# Side-chain substitutions in an antibody Fv designed against a DUF2218 protein

A surface rich in charged and polar groups poses a chemical problem: a binder must compensate for the water it strips from them. The site considered here, on a DUF2218 domain-containing protein from Yersiniaceae, mixes basic, acidic and amide side chains with a few hydrophobic ones, mostly on helices and strands. The binder is an antibody Fv with a heavy chain (HC) and a light chain (LC).

Target sequence: MFNSIAIVETPHAANYLRKLCIHWQQRFTVEFDTKSGTIDFGNGETTHISVTDRSLKICVSAPQKNCVNELEQIVEEHINRFSRKESLFFNWRMSD

Starting design: VH: QVQLQQSGPGLVKPSGTLSLTCAVSGASITGRYSWSWVRQSPGRGLEWIGGINANGNTFYSPSLKSRVTMSVDQPKNQFSLHLTSVTAADTAVYYCARYEDGLKYWGQGTLVTVSS VL: DIQLTQSPSSLSVSVGDRVTITCRASQAISALLAWYQQKPGKAPKLLLYADDVLDSGVPSRFSGSGSGTDFTLTISSLQPEDFATYYCQHADKGIFFGGGTKVEIK

A model of the two together, with the target as the first chain:
């Protein structure tokens, strides 16, 4: 199981969590509250998102390394649809 | 490249079951997308019936959920709609579609008439 | 359930006109709006998703705007192939369509 983590600084983290989870509940199994959410893409592929007042922590997980890179792009791309009024920096870091 | 091909009978008797199948080519039905059925009638417009998410879980419109079931046939790369206890109000053109960020790929449509 | 009300229900226009179609939600929606074009005898065709993102191959004369409860589809200069019915759609706790707006030749 491969993981990648990004910590994104933003005062709007809770809003991005909520919008992303609502957007994806029509495609995927999603569980979330005001502080965290989990999206199950199937086939062992998931993302877990947690928030503070100032940050969005994103963990993507997949059984293959190249799938982790794809999930990074998918999650980043979808969050950027909600953040059109600010620039977000996703410093993805692979972990074991 | 992705194509959805519908099949099933276009005439159903009242109180019977409407059954349609959507065959998918150019993509796997087990990918990161959900699969929907939508119907359209002159008086009611477009109405979402339900769908199957990427995890295989079904989601049905509240107004129809007591009469609808949907299923996936993974080996055949197909998904199906069953609507029971039909009446004339269920006469419509039925579409299957793949949901991505909206309903991107659609089947050709099947007019189903409920008549004796 | 969040209802979508489109207005107008129909309009008669000429080639070259600027066309504006509105879609109003009964409550604020958190999911992003999509727009579809449908011609007689055909399935709907996705035009925009995420409020204002053009689907691939959709001409730039189509644009979307709005948020919360009020959304707009604009055709900047109507072309002959744009005579069709247009639908909005949201995916907040299910998938729901507007009633449609028929764009007809004057």
């Amino acid at each position: 199981m491969f993981n990648s983590i990004a910590i994104v600084e933003t005062p709007h983290a809770a809003n991005y969590l909520r919008k992303l989870c609502i957007h994806w509940q029509q495609r995927f199994t999603v569980e979330f509250d005001t502080k965290s959410g989990t999206i199950d893409f199937g086939n062992g592929e998931t993302t877990h998102i947690s928030v503070t007042d100032r940050s969005l922590k994103i963990c993507v997980s997949a059984p293959q390394k190249n799938c982790v890179n794809e999930l990074e792009q998918i999650v980043e791309e979808h969050i950027n649809r909600f953040s059109r009024k600010e620039s977000l920096f996703f410093n993805w870091r692979m972990s074991d | 490249q992705v194509q959805l091909q519908q099949s099933g009978p276009g005439l159903v008797k009242p109180s019977g079951t409407l059954s349609l199948t959507c065959a998918v080519s150019g993509a796997s039905i087990t990918g990161r997308y959900s699969w929907s059925w939508v119907r359209q009638s002159p008086g009611r417009g477009l109405e979402w019936i339900g769908g199957i998410n990427a995890n295989g879980n079904t989601f049905y419109s509240p107004s129809l959920k007591s009469r609808v079931t949907m299923s996936v046939d993974q080996p055949k790369n197909q998904f199906s709609l069953h609507l029971t206890s039909v009446t004339a109000a269920d006469t419509a053109v039925y579409y299957c579609a793949r949901y991505e960020d909206g309903l991107k790929y659609w089947g050709q449509g099947t007019l189903v008439t409920v008549s004796s | 359930d969040i209802q979508l009300t489109q207005s107008p229900s129909s309009l008669s226009v000429s080639v070259g006109d600027r066309v504006t179609i509105t879609c109003r939600a009964s409550q604020a929606i958190s999911a992003l709006l999509a727009w579809y074009q449908q011609k007689p005898g055909k399935a709907p065709k996705l035009l925009l998703y995420a409020d204002d993102v053009l689907d691939s191959g959709v001409p730039s004369r189509f644009s979307g705007s709005g948020s919360g409860t009020d959304f707009t589809l604009t055709i900047s200069s109507l072309q002959p192939e744009d005579f069709a019915t247009y639908y909005c759609q949201h995916a907040d706790k299910g998938i729901f369509f507007g009633g449609g707006t028929k764009v007809e030749i004057k």

Nothing here is measured; all structures and effects on binding are a model's predictions. Numbering is sequential along each chain and follows no antibody scheme. Binder residues carry HC or LC, and each mutant is compared with the template, the best design up to that point.

## HC aspartate 101 to alanine

This substitution in CDR-H3 is predicted to be strongly deleterious. In the template, the aspartate forms salt bridges with target Arg27 and Arg81 and hydrogen bonds with His23 and His78. Alanine can make none of these, and the mutant cannot be placed reliably on the target. The carboxylate probably anchors the loop in this basic cluster.

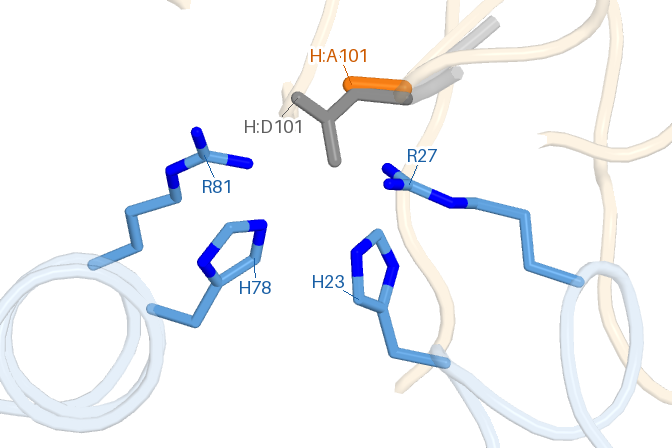
HC aspartate 101 to alanine, overlaid on the template's pose, with the old side chain gray, the new one orange and target His23, Arg27, His78 and Arg81 blue. Here and below, any dashes link polar atoms that lie close in one sampled model; the text goes by what most predictions agree on, which may be fewer bonds.

## HC arginine 32 to tryptophan

With tryptophan at this CDR-H1 position, the Fv is much less likely to bind, by the model. Arginine pairs with target Glu45 and Glu70, lies against Phe28 and hydrogen-bonds to Arg27 through its backbone. The mutant has no dependable binding geometry, plausibly because a neutral indole cannot balance the glutamates.

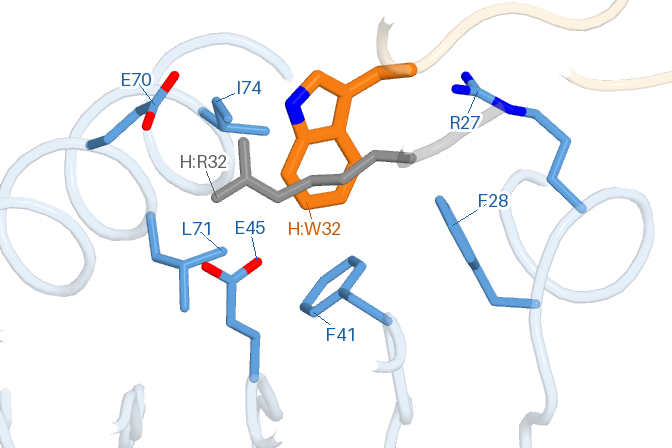
HC arginine 32 to tryptophan, with target residues including Arg27, Phe28, Glu45 and Glu70.

## HC serine 34 to threonine

Predicted affinity is far lower with threonine here in CDR-H1. Serine hydrogen-bonds to the backbone of target Gln26 and rests against Arg27, whereas the mutant's placement is uncertain. Since threonine keeps a hydroxyl, the result suggests too little room for its added methyl group.

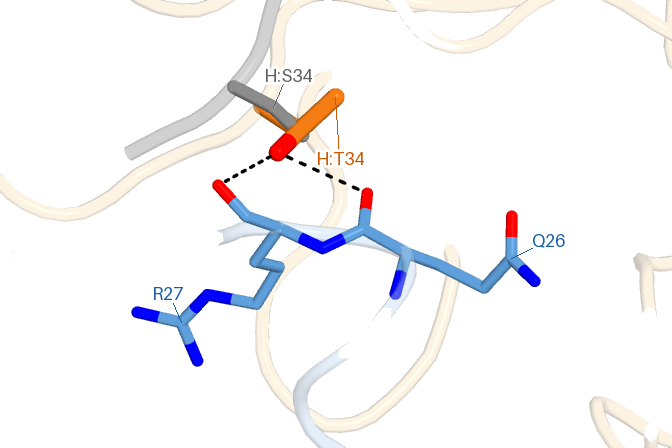
HC serine 34 to threonine, beside target Gln26 and Arg27.

## HC threonine 30 to aspartate

This CDR-H1 substitution is computed to be unfavorable. Threonine only grazes target Asn43, and no reliable complex emerges for the mutant, so the contacts do not explain the loss. An added negative charge may be poorly suited to the side of the site that carries target Asp40 and Glu45.

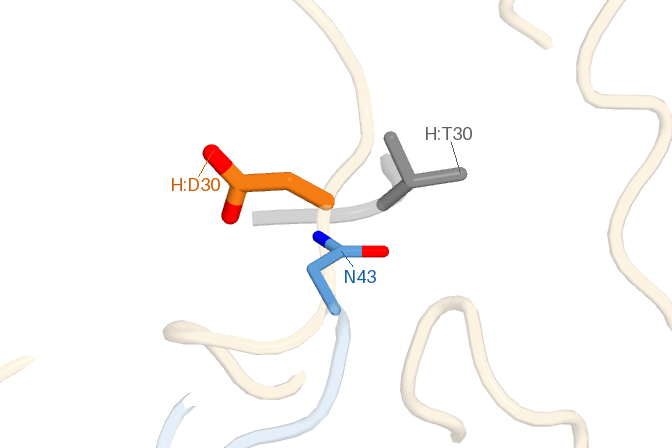
HC threonine 30 to aspartate, near target Asn43.

## HC asparagine 55 to tyrosine

The modelled interaction gets weaker with tyrosine in this part of CDR-H2. Asparagine hydrogen-bonds to both the backbone and the side chains of target Thr29 and Asp40. The mutant's contacts cannot be assigned with confidence, but a bulky phenol is unlikely to reproduce the network of a compact amide that both donates and accepts hydrogen bonds.

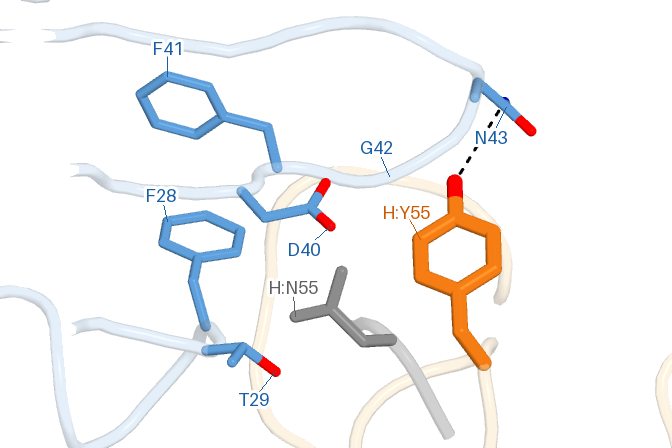
HC asparagine 55 to tyrosine, with target Phe28, Thr29 and Asp40 through Asn43.

## HC asparagine 55 to arginine

Arginine at the same position is also predicted to be deleterious. It forms a salt bridge with target Asp40 and lies against Gly42, but gives up the hydrogen bonds to Thr29 and Asp40. An ion pair on a long, flexible side chain appears to be worth less here than the short-range network it replaces.

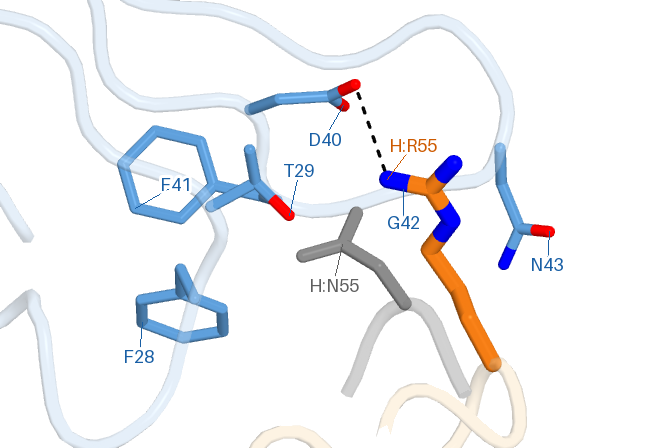
HC asparagine 55 to arginine, with target residues including Thr29, Asp40 and Gly42.

## LC aspartate 92 to valine

This CDR-L3 substitution is computed to be highly unfavorable. The aspartate makes only marginal contact with target Ile22, yet the valine mutant has no trustworthy docked arrangement. Direct contacts do not account for so large an effect; a change in loop conformation is one possibility.

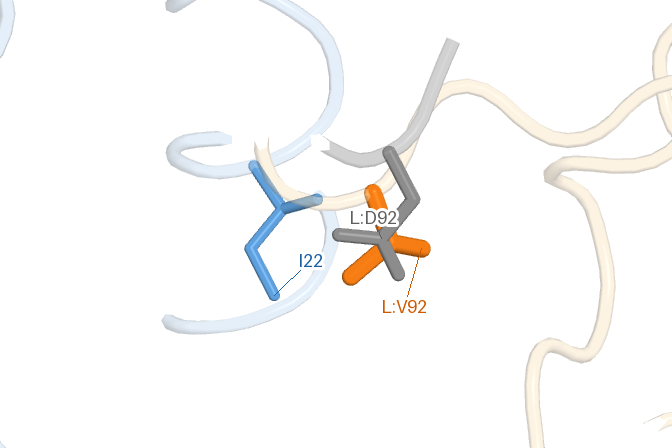
LC aspartate 92 to valine, near target Ile22.

## HC arginine 32 to isoleucine

Predicted affinity is much lower for the isoleucine mutant. It cannot form arginine's salt bridges with target Glu45 and Glu70, and its position on the target is unresolved. Aromatic and aliphatic replacements fare similarly, which suggests that charge and reach matter more than hydrophobic contact with target Phe28.

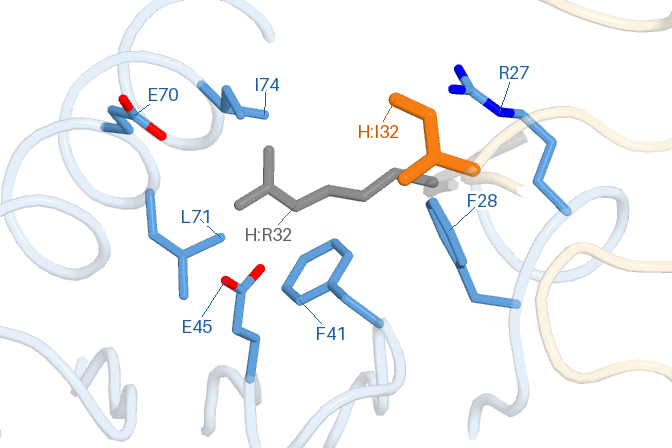
HC arginine 32 to isoleucine, with target residues including Phe28, Glu45, Glu70 and Ile74.

## LC serine 30 to aspartate

With aspartate at this CDR-L1 position, the Fv is more likely to bind, by the model. Serine merely brushes target Arg18, Lys19 and Ile22. Aspartate settles against Arg18 and Ile22 and forms a salt bridge with Arg18. Elsewhere, HC Ser34 loses its packing against target Arg27, and HC Asp101 its hydrogen bond to target His78. Complementing the basic helix seems to outweigh these losses, and the mutant becomes the template.

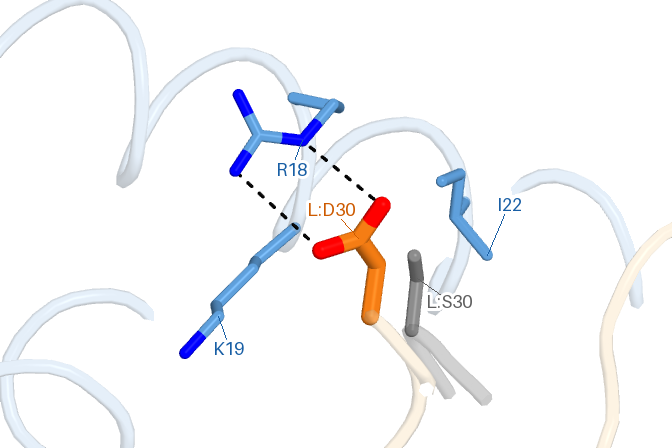
LC serine 30 to aspartate, with target Arg18, Lys19 and Ile22.

## LC glycine 94 to leucine

Leucine here in CDR-L3 is predicted to be beneficial. Glycine's backbone hydrogen bond to target Gln26 disappears, and leucine itself scarcely meets that residue. However, LC Asp92 gains a backbone-to-backbone hydrogen bond with target Gln26 and LC Leu32 now contacts target His23, although HC Asp101 loses its salt bridge to target Arg27. The benefit is probably indirect, perhaps because replacing a flexible glycine restricts the loop. The substitution is carried forward.

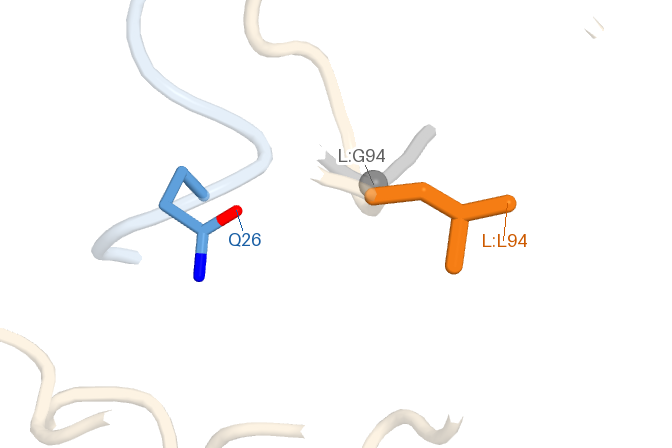
LC glycine 94 to leucine, beside target Gln26.

## LC alanine 91 to tyrosine

The modelled interaction gets stronger with this CDR-L3 substitution. In the template, alanine only skims target Ile22 and Gln26. Tyrosine reaches His23, packing against it and forming a hydrogen bond, a combination that suits a polar aromatic partner.

The salt bridge between HC Asp101 and target Arg27 returns, the LC Ala31 backbone bonds to target Arg18, and LC Leu32 exchanges contact with target Phe82 for Lys19. The backbone bond from LC Asp92 to target Gln26 is lost. Both the new histidine contact and these adjustments may contribute, and the tyrosine joins the template.

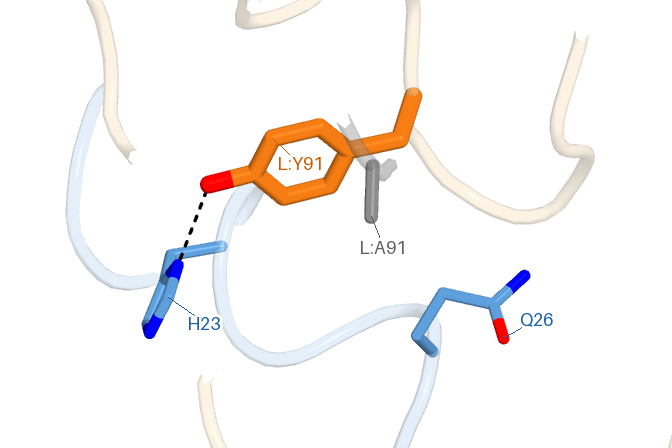
LC alanine 91 to tyrosine, with target His23 and Gln26.

## HC serine 34 to glycine

Glycine is predicted to be neutral, and the template keeps serine. The hydrogen bond to the target Gln26 backbone is lost, as are the polar links from HC Glu100 and HC Asp101 to target Arg27. In exchange, HC Arg32 bonds to the backbone of target Phe41 and HC Asn53 meets target Phe28. Set beside the threonine result, this suggests that small size matters more than the hydroxyl.

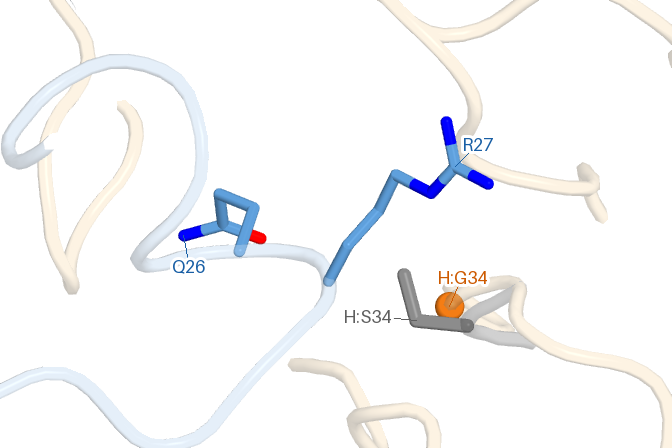
HC serine 34 to glycine, beside target Gln26 and Arg27.

## HC tyrosine 99 to phenylalanine

Predicted affinity is essentially unchanged by this CDR-H3 substitution, which is not adopted. Either ring lies against target Gln26 and Arg27. The aromatic surface apparently provides the contact, with little help from the hydroxyl.

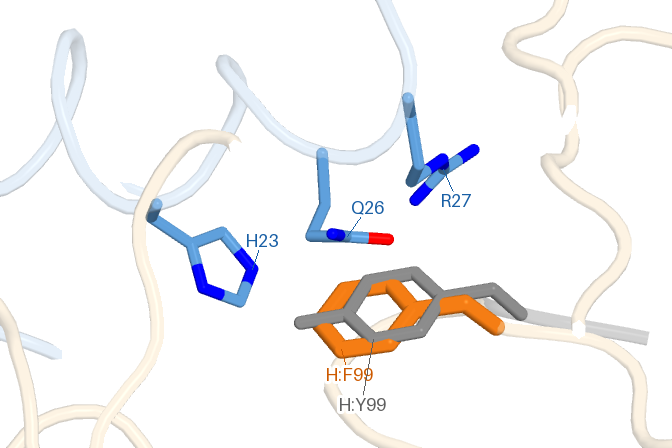
HC tyrosine 99 to phenylalanine, with target His23, Gln26 and Arg27.

## HC asparagine 53 to leucine

This CDR-H2 mutant is about as likely to bind as the template, by the model. Asparagine rests against target Arg27, and leucine extends that contact to Gln26. Meanwhile, HC Asn55 loses its hydrogen bonds to the backbone of target Thr29 and Asp40, and HC Asn57 its bond to target Thr29. Added packing and lost polar contacts may cancel, and asparagine stays.

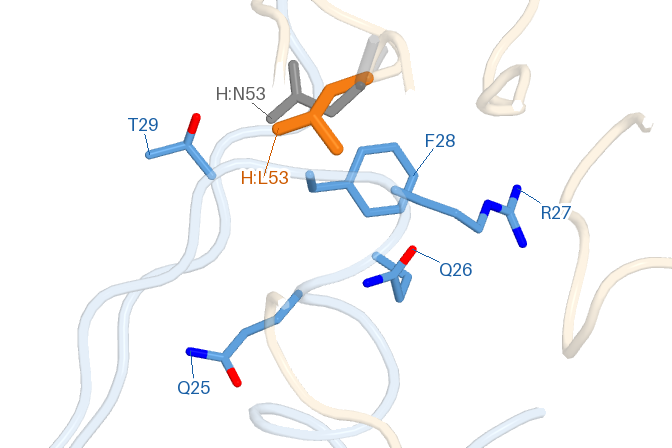
HC asparagine 53 to leucine, with target Gln25 through Thr29.

## HC aspartate 101 to tyrosine

The modelled interaction gets much weaker with tyrosine at this position. The ring contacts target His23, His78, Arg81 and Phe82 and hydrogen-bonds to His78, but the salt bridges to Arg27 and Arg81 and the hydrogen bond to His23 are gone. Nearby HC contacts also shift away from target Arg27 and rearrange around Gln26. As with alanine, the likely cause is the missing charge, which broader packing does not replace.

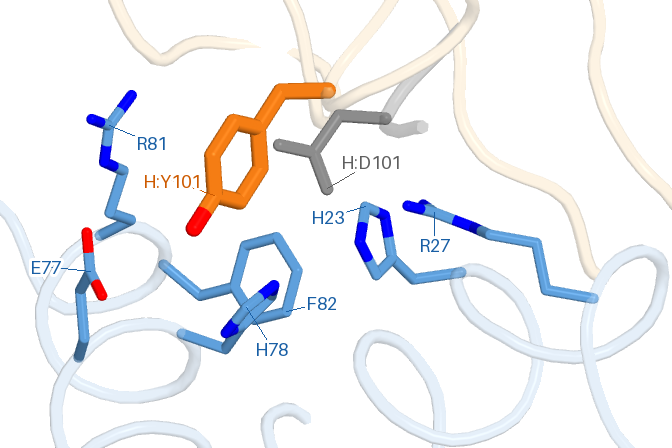
HC aspartate 101 to tyrosine, with target residues including His23, Arg27, His78, Arg81 and Phe82.

## HC asparagine 57 to histidine

This CDR-H2 substitution is computed to be neutral and is not carried forward. Histidine preserves asparagine's hydrogen bond to target Thr29, consistent with an imidazole standing in for the amide.

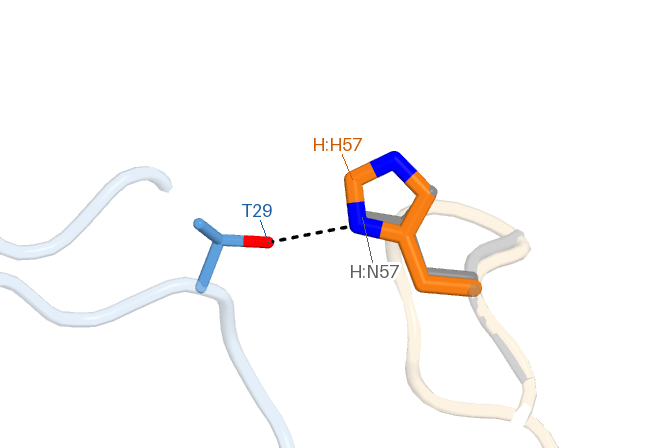
HC asparagine 57 to histidine, beside target Thr29.

## HC serine 34 to aspartate

Aspartate here is predicted to be severely deleterious. Serine hydrogen-bonds to the target Gln26 backbone, while the mutant yields no convincing bound structure, despite the nearby positive charge of target Arg27. Like threonine, aspartate may be too large, and burying a carboxylate against the backbone would add a further cost.

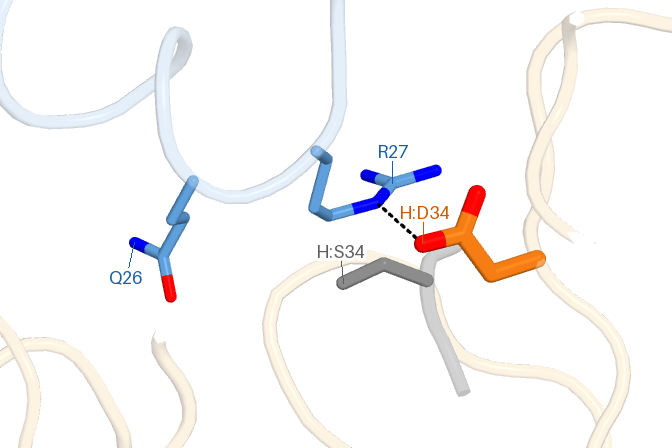
HC serine 34 to aspartate, beside target Gln26 and Arg27.

## The resulting design and the preferences of the site

The best design combines LC serine 30 to aspartate, LC glycine 94 to leucine and LC alanine 91 to tyrosine with an unchanged HC. Its predicted affinity is far higher than that of the starting design, and its interface is modelled with confidence.

Final design: VH: QVQLQQSGPGLVKPSGTLSLTCAVSGASITGRYSWSWVRQSPGRGLEWIGGINANGNTFYSPSLKSRVTMSVDQPKNQFSLHLTSVTAADTAVYYCARYEDGLKYWGQGTLVTVSS VL: DIQLTQSPSSLSVSVGDRVTITCRASQAIDALLAWYQQKPGKAPKLLLYADDVLDSGVPSRFSGSGSGTDFTLTISSLQPEDFATYYCQHYDKLIFFGGGTKVEIK

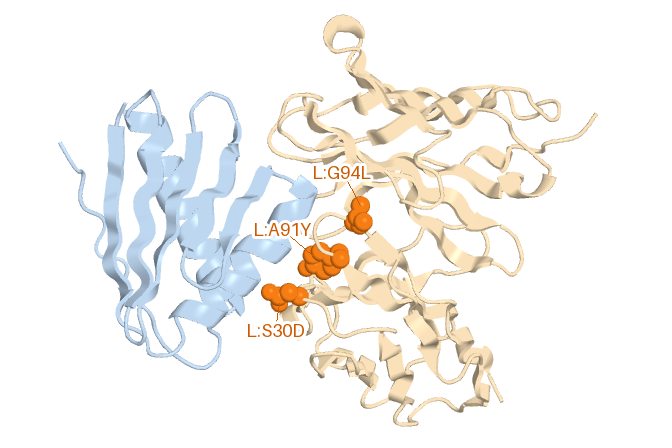
The whole final complex, with the target pale blue, the binder pale orange and side chains that differ from the start as orange spheres.

The predictions favor charges matched to each part of the site: a carboxylate at HC 101 for target Arg27, Arg81 and the adjacent histidines, arginine at HC 32 for target Glu45 and Glu70, and aspartate at LC 30 for target Arg18. They also favor a compact amide at HC 55 for target Thr29 and Asp40, and tyrosine at LC 91 for target His23. Leucine at LC 94 and aspartate at LC 92 are preferred despite little direct contact, possibly for their effect on loop shape.

The model accepts serine or glycine at HC 34, tyrosine or phenylalanine at HC 99, asparagine or leucine at HC 53, and asparagine or histidine at HC 57. It disfavors trading the charges at HC 32, HC 101 or LC 92 for hydrophobic or aromatic side chains, enlarging HC 34 or HC 55, and placing aspartate at HC 30.